The target is DNA polymerase III subunit beta from Clostridium botulinum.

Target sequence: MKFIISRKDLLNRLNGISEAITNSSSEALLKDIVIVAGYNTLYLMGKYLDFKITLQTNCEVLEVGTILVESEIFKNIIEDIDDDYITVKSFDHNCINISSINSNLNIFTKNITTYL

Starting binder: MSEDIVYALLVSADGDRVRMSTRDPDEMSRALARLVASFRRAFGPDVEVFLTDDEEEMERIARRYAR

This is the structural model for those sequences.
């Protein structure tokens, strides 16, 4: 999986998903997010109990694929990047690289089979 | 006790599509209100909203807005 997206656009979409879930009920919390890179399209999926949300947006995708990450860890990293565009790519079976002009770091992904 | 699932689709002028589902219409109403406000603020004012309890109707509507 590999895609390039505006940092600001990604954050706005992640925040929108988080706000929808956290306002659906008093106990709701967005814990994990599934990211699916398809043909020129990014899918961002979250859930809490029976509440499910999937956001589809246009995105430059260099390699298709699917990852599962903790939403707060992913958001915090992207918030701290001081560049307009970021590249996200998977490597090994359990890691992604998040890079930009001035940033380069890796985080662990979660096993997608635990999401169900 | 409700076993029915309610479905929502948001469509923005920027080409974003958002699908939500839940068994609780009140959860849907609250989530939708916040999401619409957030997306108008971030992505622009033109947001269309569709609601149904019929999964096949939701899929038909979603195909209409596929690229």
């Amino acid at each position: 999986m590999k895609f390039i997206i505006s940092r600001k656009d990604l954050l706005n979409r992640l925040n929108g998903i988080s706000e929808a879930i956290t306002n659906s009920s008093s106990e709701a919390l967005l814990k994990d997010i599934v990211i699916v890179a398809g043909y020129n399209t990014l899918y961002l999926m979250g859930k809490y109990l029976d509440f499910k949300i999937t956001l589809q947006t246009n995105c430059e995708v260099l390699e298709v694929g699917t990852i599962l990450v903790e939403s707060e860890i992913f958001k915090n990293i992207i918030e701290d990047i001081d560049d307009d565009y970021i590249t996200v790519k998977s490597f090994d079976h359990n890691c992604i690289n998040i890079s930009s002009i001035n940033s380069n770091l890796n985080i662990f992904t979660k096993n997608i089979t635990t999401y169900l | 006790m409700s076993e029915d699932i309610v479905y929502a689709l948001l469509v923005s002028a920027d080409g974003d599509r958002v699908r939500m589902s839940t068994r609780d219409p009140d959860e849907m109403s609250r989530a939708l209100a916040r999401l619409v406000a957030s997306f108008r603020r971030a992505f622009g004012p033109d947001v269309e909203v569709f609601l149904t309890d019929d999964e096949e109707e939701m899929e038909r509507i979603a195909r209409r807005y596929a690229r």

Every structure and outcome here comes from computation, and none has been confirmed by experiment.

The first mutant, R67M, is estimated to boost binding. At the binder's C-terminus, arginine hydrogen-bonds to the target's N58, whereas methionine only grazes the target's Q56. Binder D16 also stops resting against the target's T57. These contacts offer no clear reason for the gain, but this mutant becomes the parent, the design on which further swaps are made.

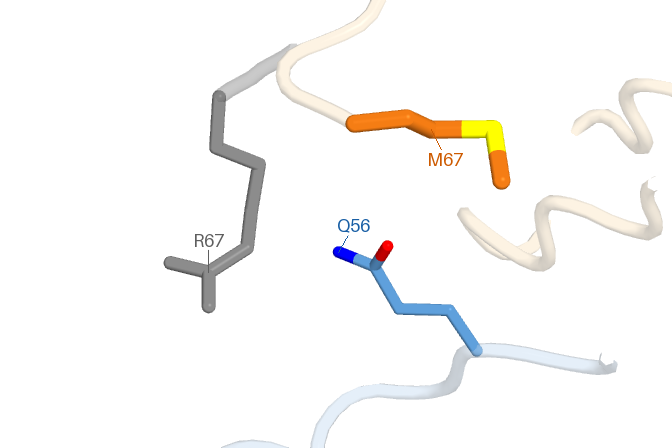
R67M beside target Q56, with the old binder laid onto the new pose, the old side chain gray, the new one orange and target residues blue. Only one of the repeated predictions is pictured each time, with dashes for its possible hydrogen bonds; the discussion ignores those that don't recur across predictions.

Pairing R17H with R41I brings a large predicted loss in complex formation. On the binder's second strand, histidine keeps the backbone hydrogen bond to the target's Q56 and leans against that residue. On the helix, isoleucine gives up arginine's salt bridge to the target's E19 and finds no lasting partner. Binder A42 and F43 also leave the target's N12. Either swap could be responsible, and neither is kept.

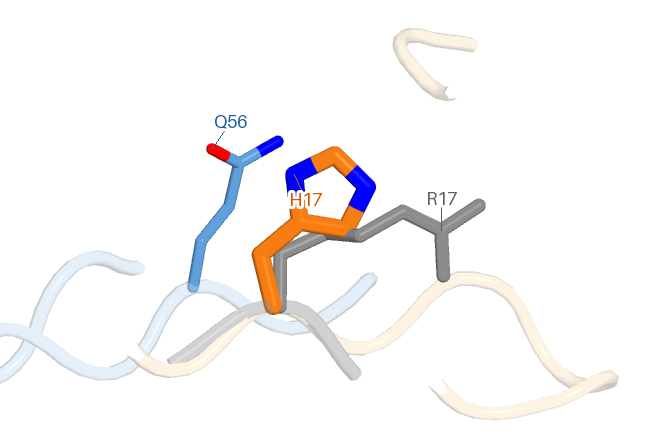
R17H shown with target Q56.

For R17Q alone, the computed effect is strongly unfavorable. The backbone bond to the target's Q56 survives, yet binder A42 and F43 again lose the target's N12. Arginine's length or charge may help seat the binder, though its direct contacts do not show how. It stays.

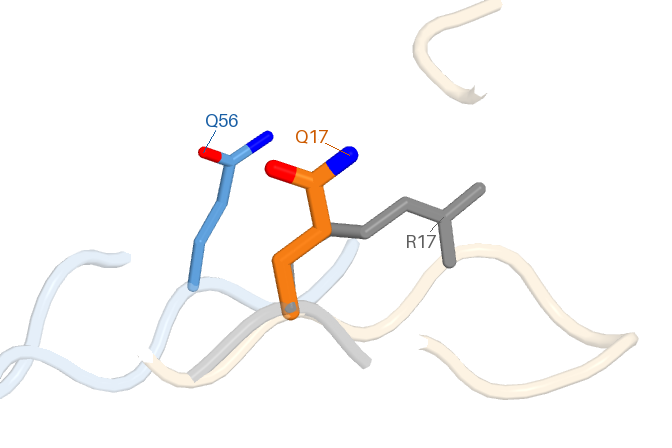
R17Q shown with target Q56.

With R30Q, predicted binding deteriorates sharply against the parent. Arginine at this helix position only skims the target's N23, and glutamine brushes N23, S24 and S25. Elsewhere, binder R34 loses its packing against the target's E19, and binder F43 leaves the target's N12. The helix may sit differently, since the local change hardly explains so large a drop. The swap is discarded.

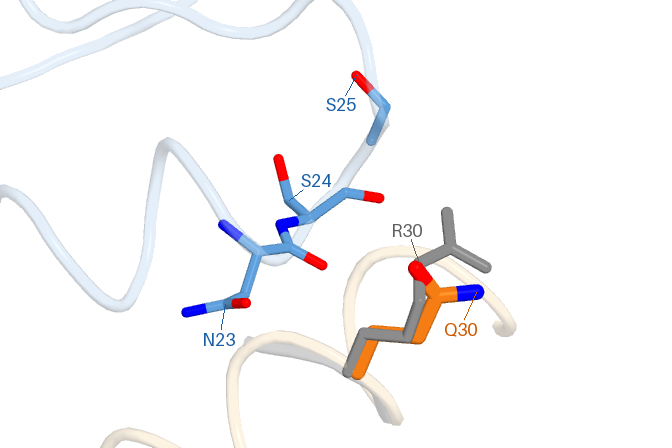
R30Q near target N23, S24 and S25.

Build in R19W, and the target is expected to find a tighter partner. Both residues make the same strand-to-strand backbone bond with the target's T54. Binder D14 gains a salt bridge to the target's R13, while binder E27 comes close to the like-charged target D50. Tryptophan adds no steady contact of its own, so any benefit is presumably indirect. This is the new parent.

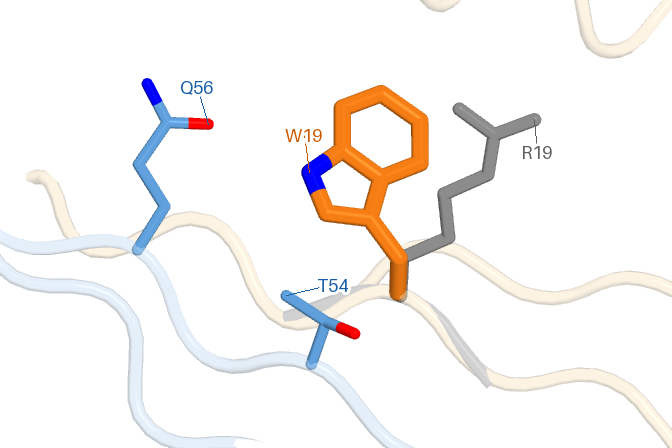
R19W with target T54 and Q56.

S21T and E27F together are estimated to strengthen binding. Threonine preserves serine's backbone bond to the target's K52. On the helix, glutamate had lain against the target's F51, uncomfortably near D50. Phenylalanine removes that repulsion and nestles among the target's I21, Y48 and F51, a hydrophobic patch well suited to a ring. That is an attractive explanation, but the pair does not separate the two contributions. Both are carried forward, despite the loss of the salt bridge from binder R41 to target E19.

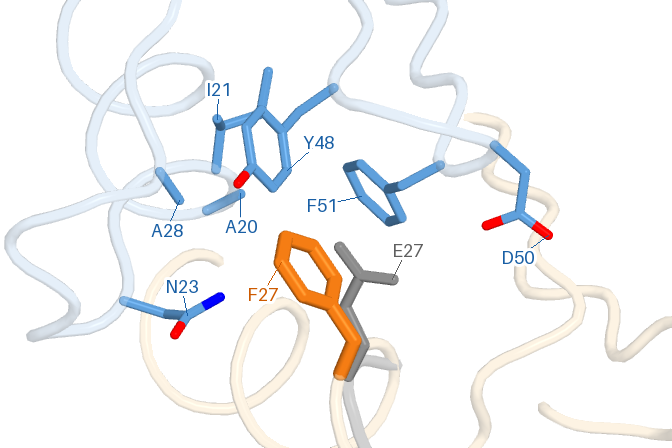
E27F amid target A20, I21, N23, A28, Y48, D50 and F51.

Combining W19R and R30K makes essentially no difference to modelled complex formation. The backbone bond from position 19 to the target's T54 persists. R30, which in this parent hydrogen-bonds to the target's N23, becomes a lysine with no stable contact. Binder R34 picks up hydrogen bonds to the backbone of target E19 and A20, perhaps compensating. The parent stands.

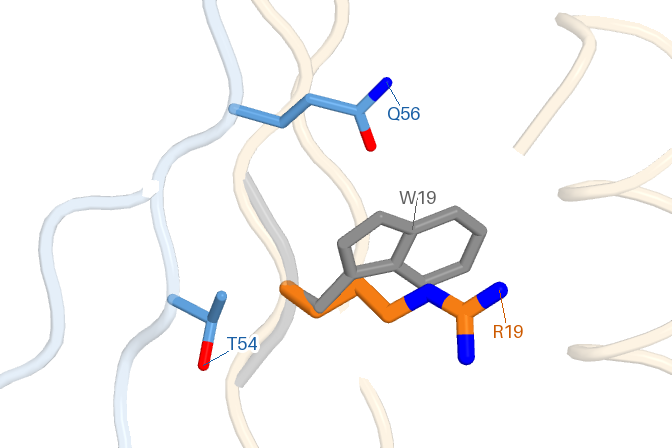
W19R with target T54 and Q56.

The computed effect of F27S is heavily unfavorable. Serine hydrogen-bonds to the backbone of the target's S24 but abandons I21, Y48 and F51. Farther off, the binder loses its D14 salt bridge to target R13 and its helix contacts with target N12. This single swap argues that the ring is an anchor that a small polar group cannot replace. F27 is retained.

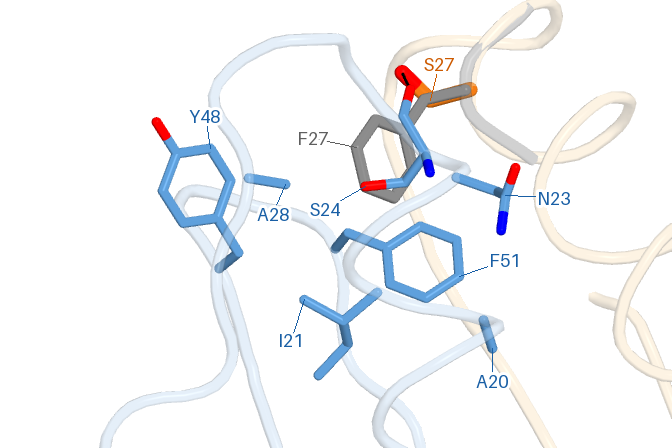
F27S amid target A20, I21, N23, S24, A28, Y48 and F51.

With R34G and L35F, predicted binding falls below the parent's. Glycine strips away the side chain that lay along the target's E19 and N23. Leucine at 35 sat against the target's G16 and A20, and phenylalanine extends to I17, I53 and L55 as well, while binder F39 loses L55. The larger ring may crowd its neighbor, or glycine may loosen the helix. Neither swap is adopted.

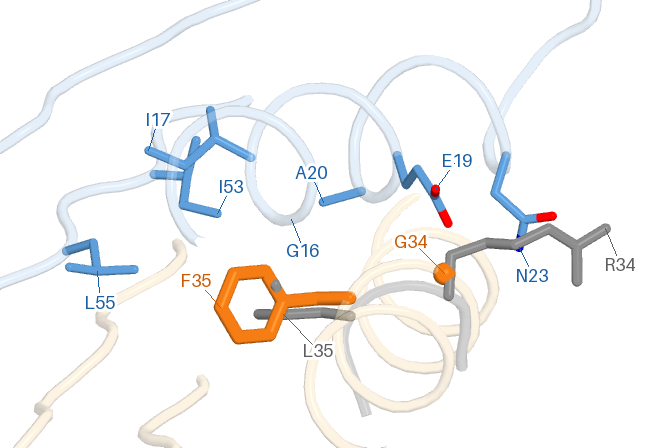
L35F and R34G with target G16, I17, E19, A20, N23, I53 and L55.

Given F27M and S38Q, the binder is expected to be a looser partner. Methionine still reaches the target's F51 but misses I21 and Y48. On the same helix, serine had only light contact with the target's N15, G16 and E19, and glutamine settles against G16. Poorer coverage of the hydrophobic patch would fit the serine result at 27, though S38Q may contribute. Both are dropped.

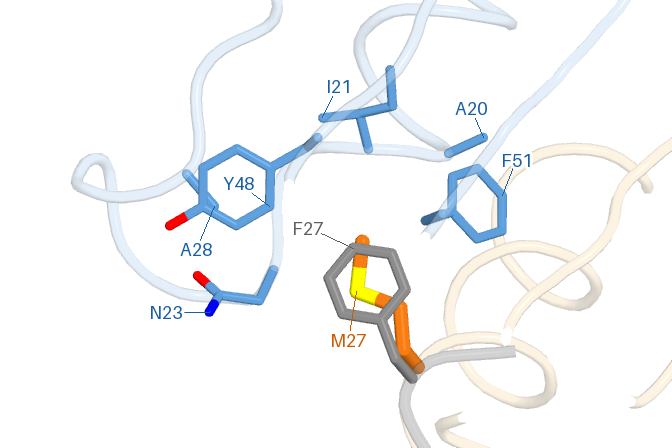
F27M amid target A20, I21, N23, A28, Y48 and F51.

R34G by itself is estimated to leave binding about where it was. The packing against the target's E19 and N23 dwindles to a light touch, but binder F27 and R30 gain hydrogen bonds involving backbone at the target's S24 and N23, and binder S38 meets E19. Since glycine is tolerated, the earlier loss points toward L35F, at least in that pairing. The parent keeps R34.

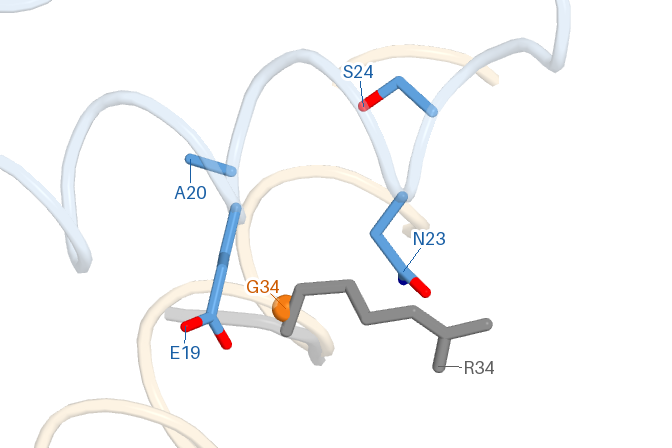
R34G near target E19, A20, N23 and S24.

T21N has no appreciable consequence for the predicted complex. Asparagine makes the same backbone bond to the target's K52 as threonine, and binder R41 regains its salt bridge to target E19. This strand position seems to work mainly through its backbone. T21 remains.

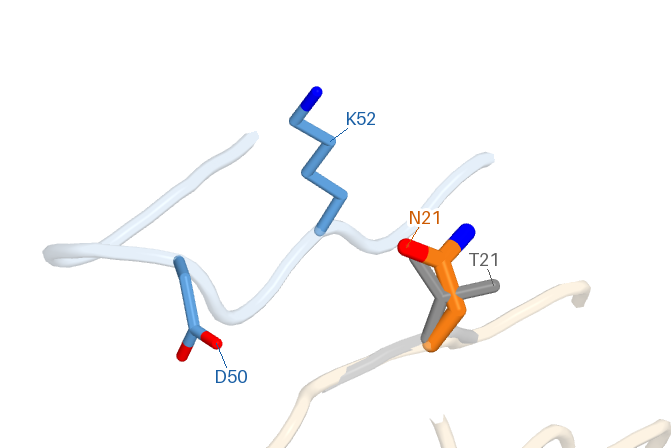
T21N beside target D50 and K52.

For W19R alone, the computed effect is roughly neutral. The backbone pairing with the target's T54 is untouched, and binder R34 adds a hydrogen bond to the backbone of target N23. Tryptophan's earlier advantage therefore does not reappear in this parent, suggesting that it depends on context. W19 stays.

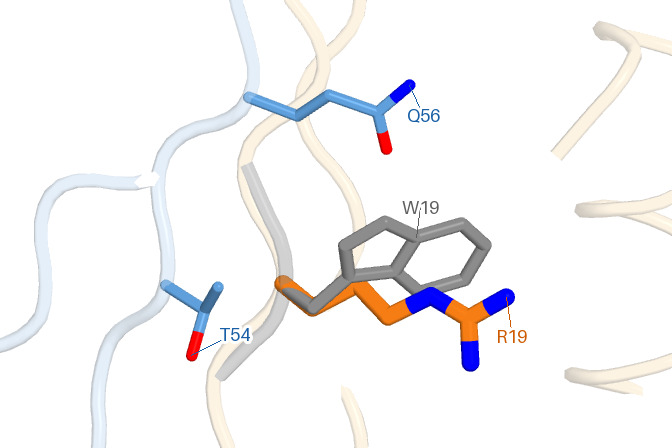
W19R next to target T54 and Q56.

With D26E, predicted binding holds steady. Neither acid at this helix position makes a lasting contact with the target, so an extra methylene has little to act on. The salt bridge from binder R41 to target E19 returns, again without evident benefit. The parent is unchanged.

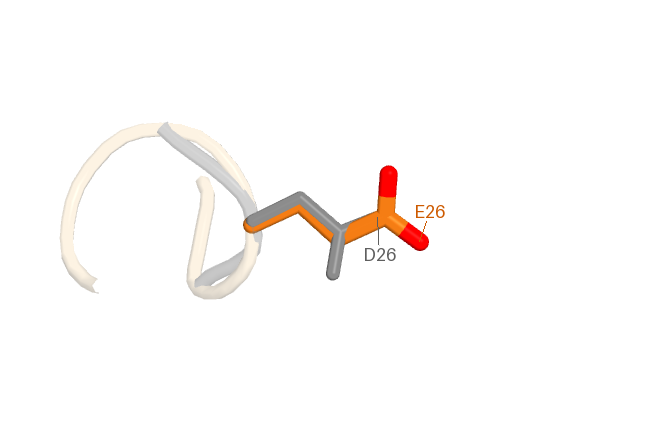
D26E, with no target residue close enough to draw.

Introduce R30W, and the target is expected to find much the same partner. Arginine's hydrogen bond to the target's N23 is traded for tryptophan's contact with I21, while binder R34 forms hydrogen bonds to the target's T22 and the backbone of E19 and A20. Position 30 thus tolerates quite different side chains here, which leaves glutamine's large penalty in an earlier parent unexplained. R30 is kept.

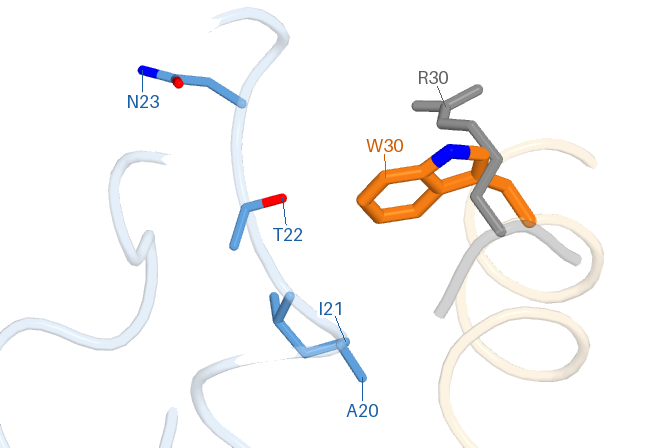
R30W with target A20, I21, T22 and N23.

F39I is estimated to weaken binding. From the binder's helix, phenylalanine spans the target's G16 and L55, but isoleucine holds neither, and binder L35 also loses the target's A20. The shorter, branched side chain probably cannot reach far enough between the target's helix and strand. Recovering the salt bridge from binder R41 to target E19 does not make up for it, and F39 stays.

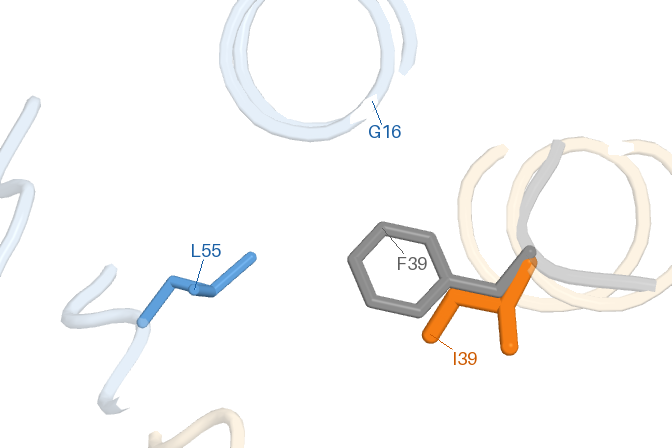
F39I with target G16 and L55.

The best design overall carries R19W, S21T, E27F and R67M. It is predicted to bind far better than the starting binder, with a confidently modelled interface.

Final binder: MSEDIVYALLVSADGDRVWMTTRDPDFMSRALARLVASFRRAFGPDVEVFLTDDEEEMERIARRYAM

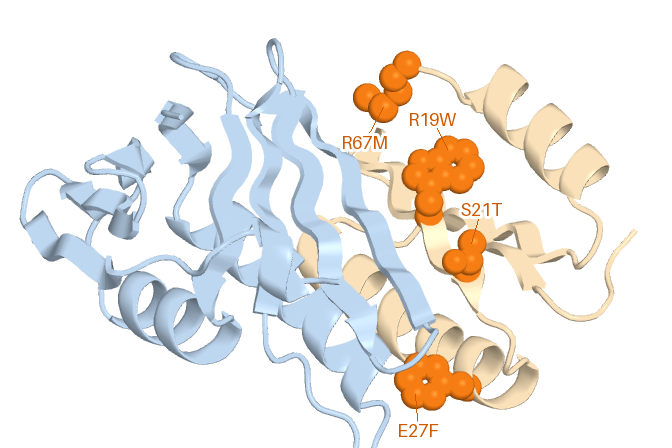
The whole final complex, with the target pale blue, the binder pale orange and the side chains that differ from the start as orange spheres.

The predictions favor a binder that pairs a strand with the target's strand and lays a helix alongside. Binder positions 17, 19 and 21 supply backbone bonds to the target's Q56, T54 and K52, while V18 and M20 present hydrophobic side chains to its F51, I53 and L55. Positions 19 and 21 allow some variation, but arginine is favored at 17. Binder D14 and D16 complement the target's R13, and methionine is preferred to arginine at 67.

On the helix, the predictions favor an aromatic ring at 27 for the target's I21, Y48 and F51, another at 39 for its G16 and L55, and probably leucine rather than a larger ring at 35. Binder A42 and F43 were never varied, but contact from this end of the helix to the target's N12 shrinks or vanishes in every large predicted loss. Positions 26 and 34 look forgiving, and the salt bridge from 41 to the target's E19 appears dispensable. The changes to avoid are shrinking either ring at 27 or 39, putting glutamine at 17 or 30, and probably placing an acid at 27, near the target's D50.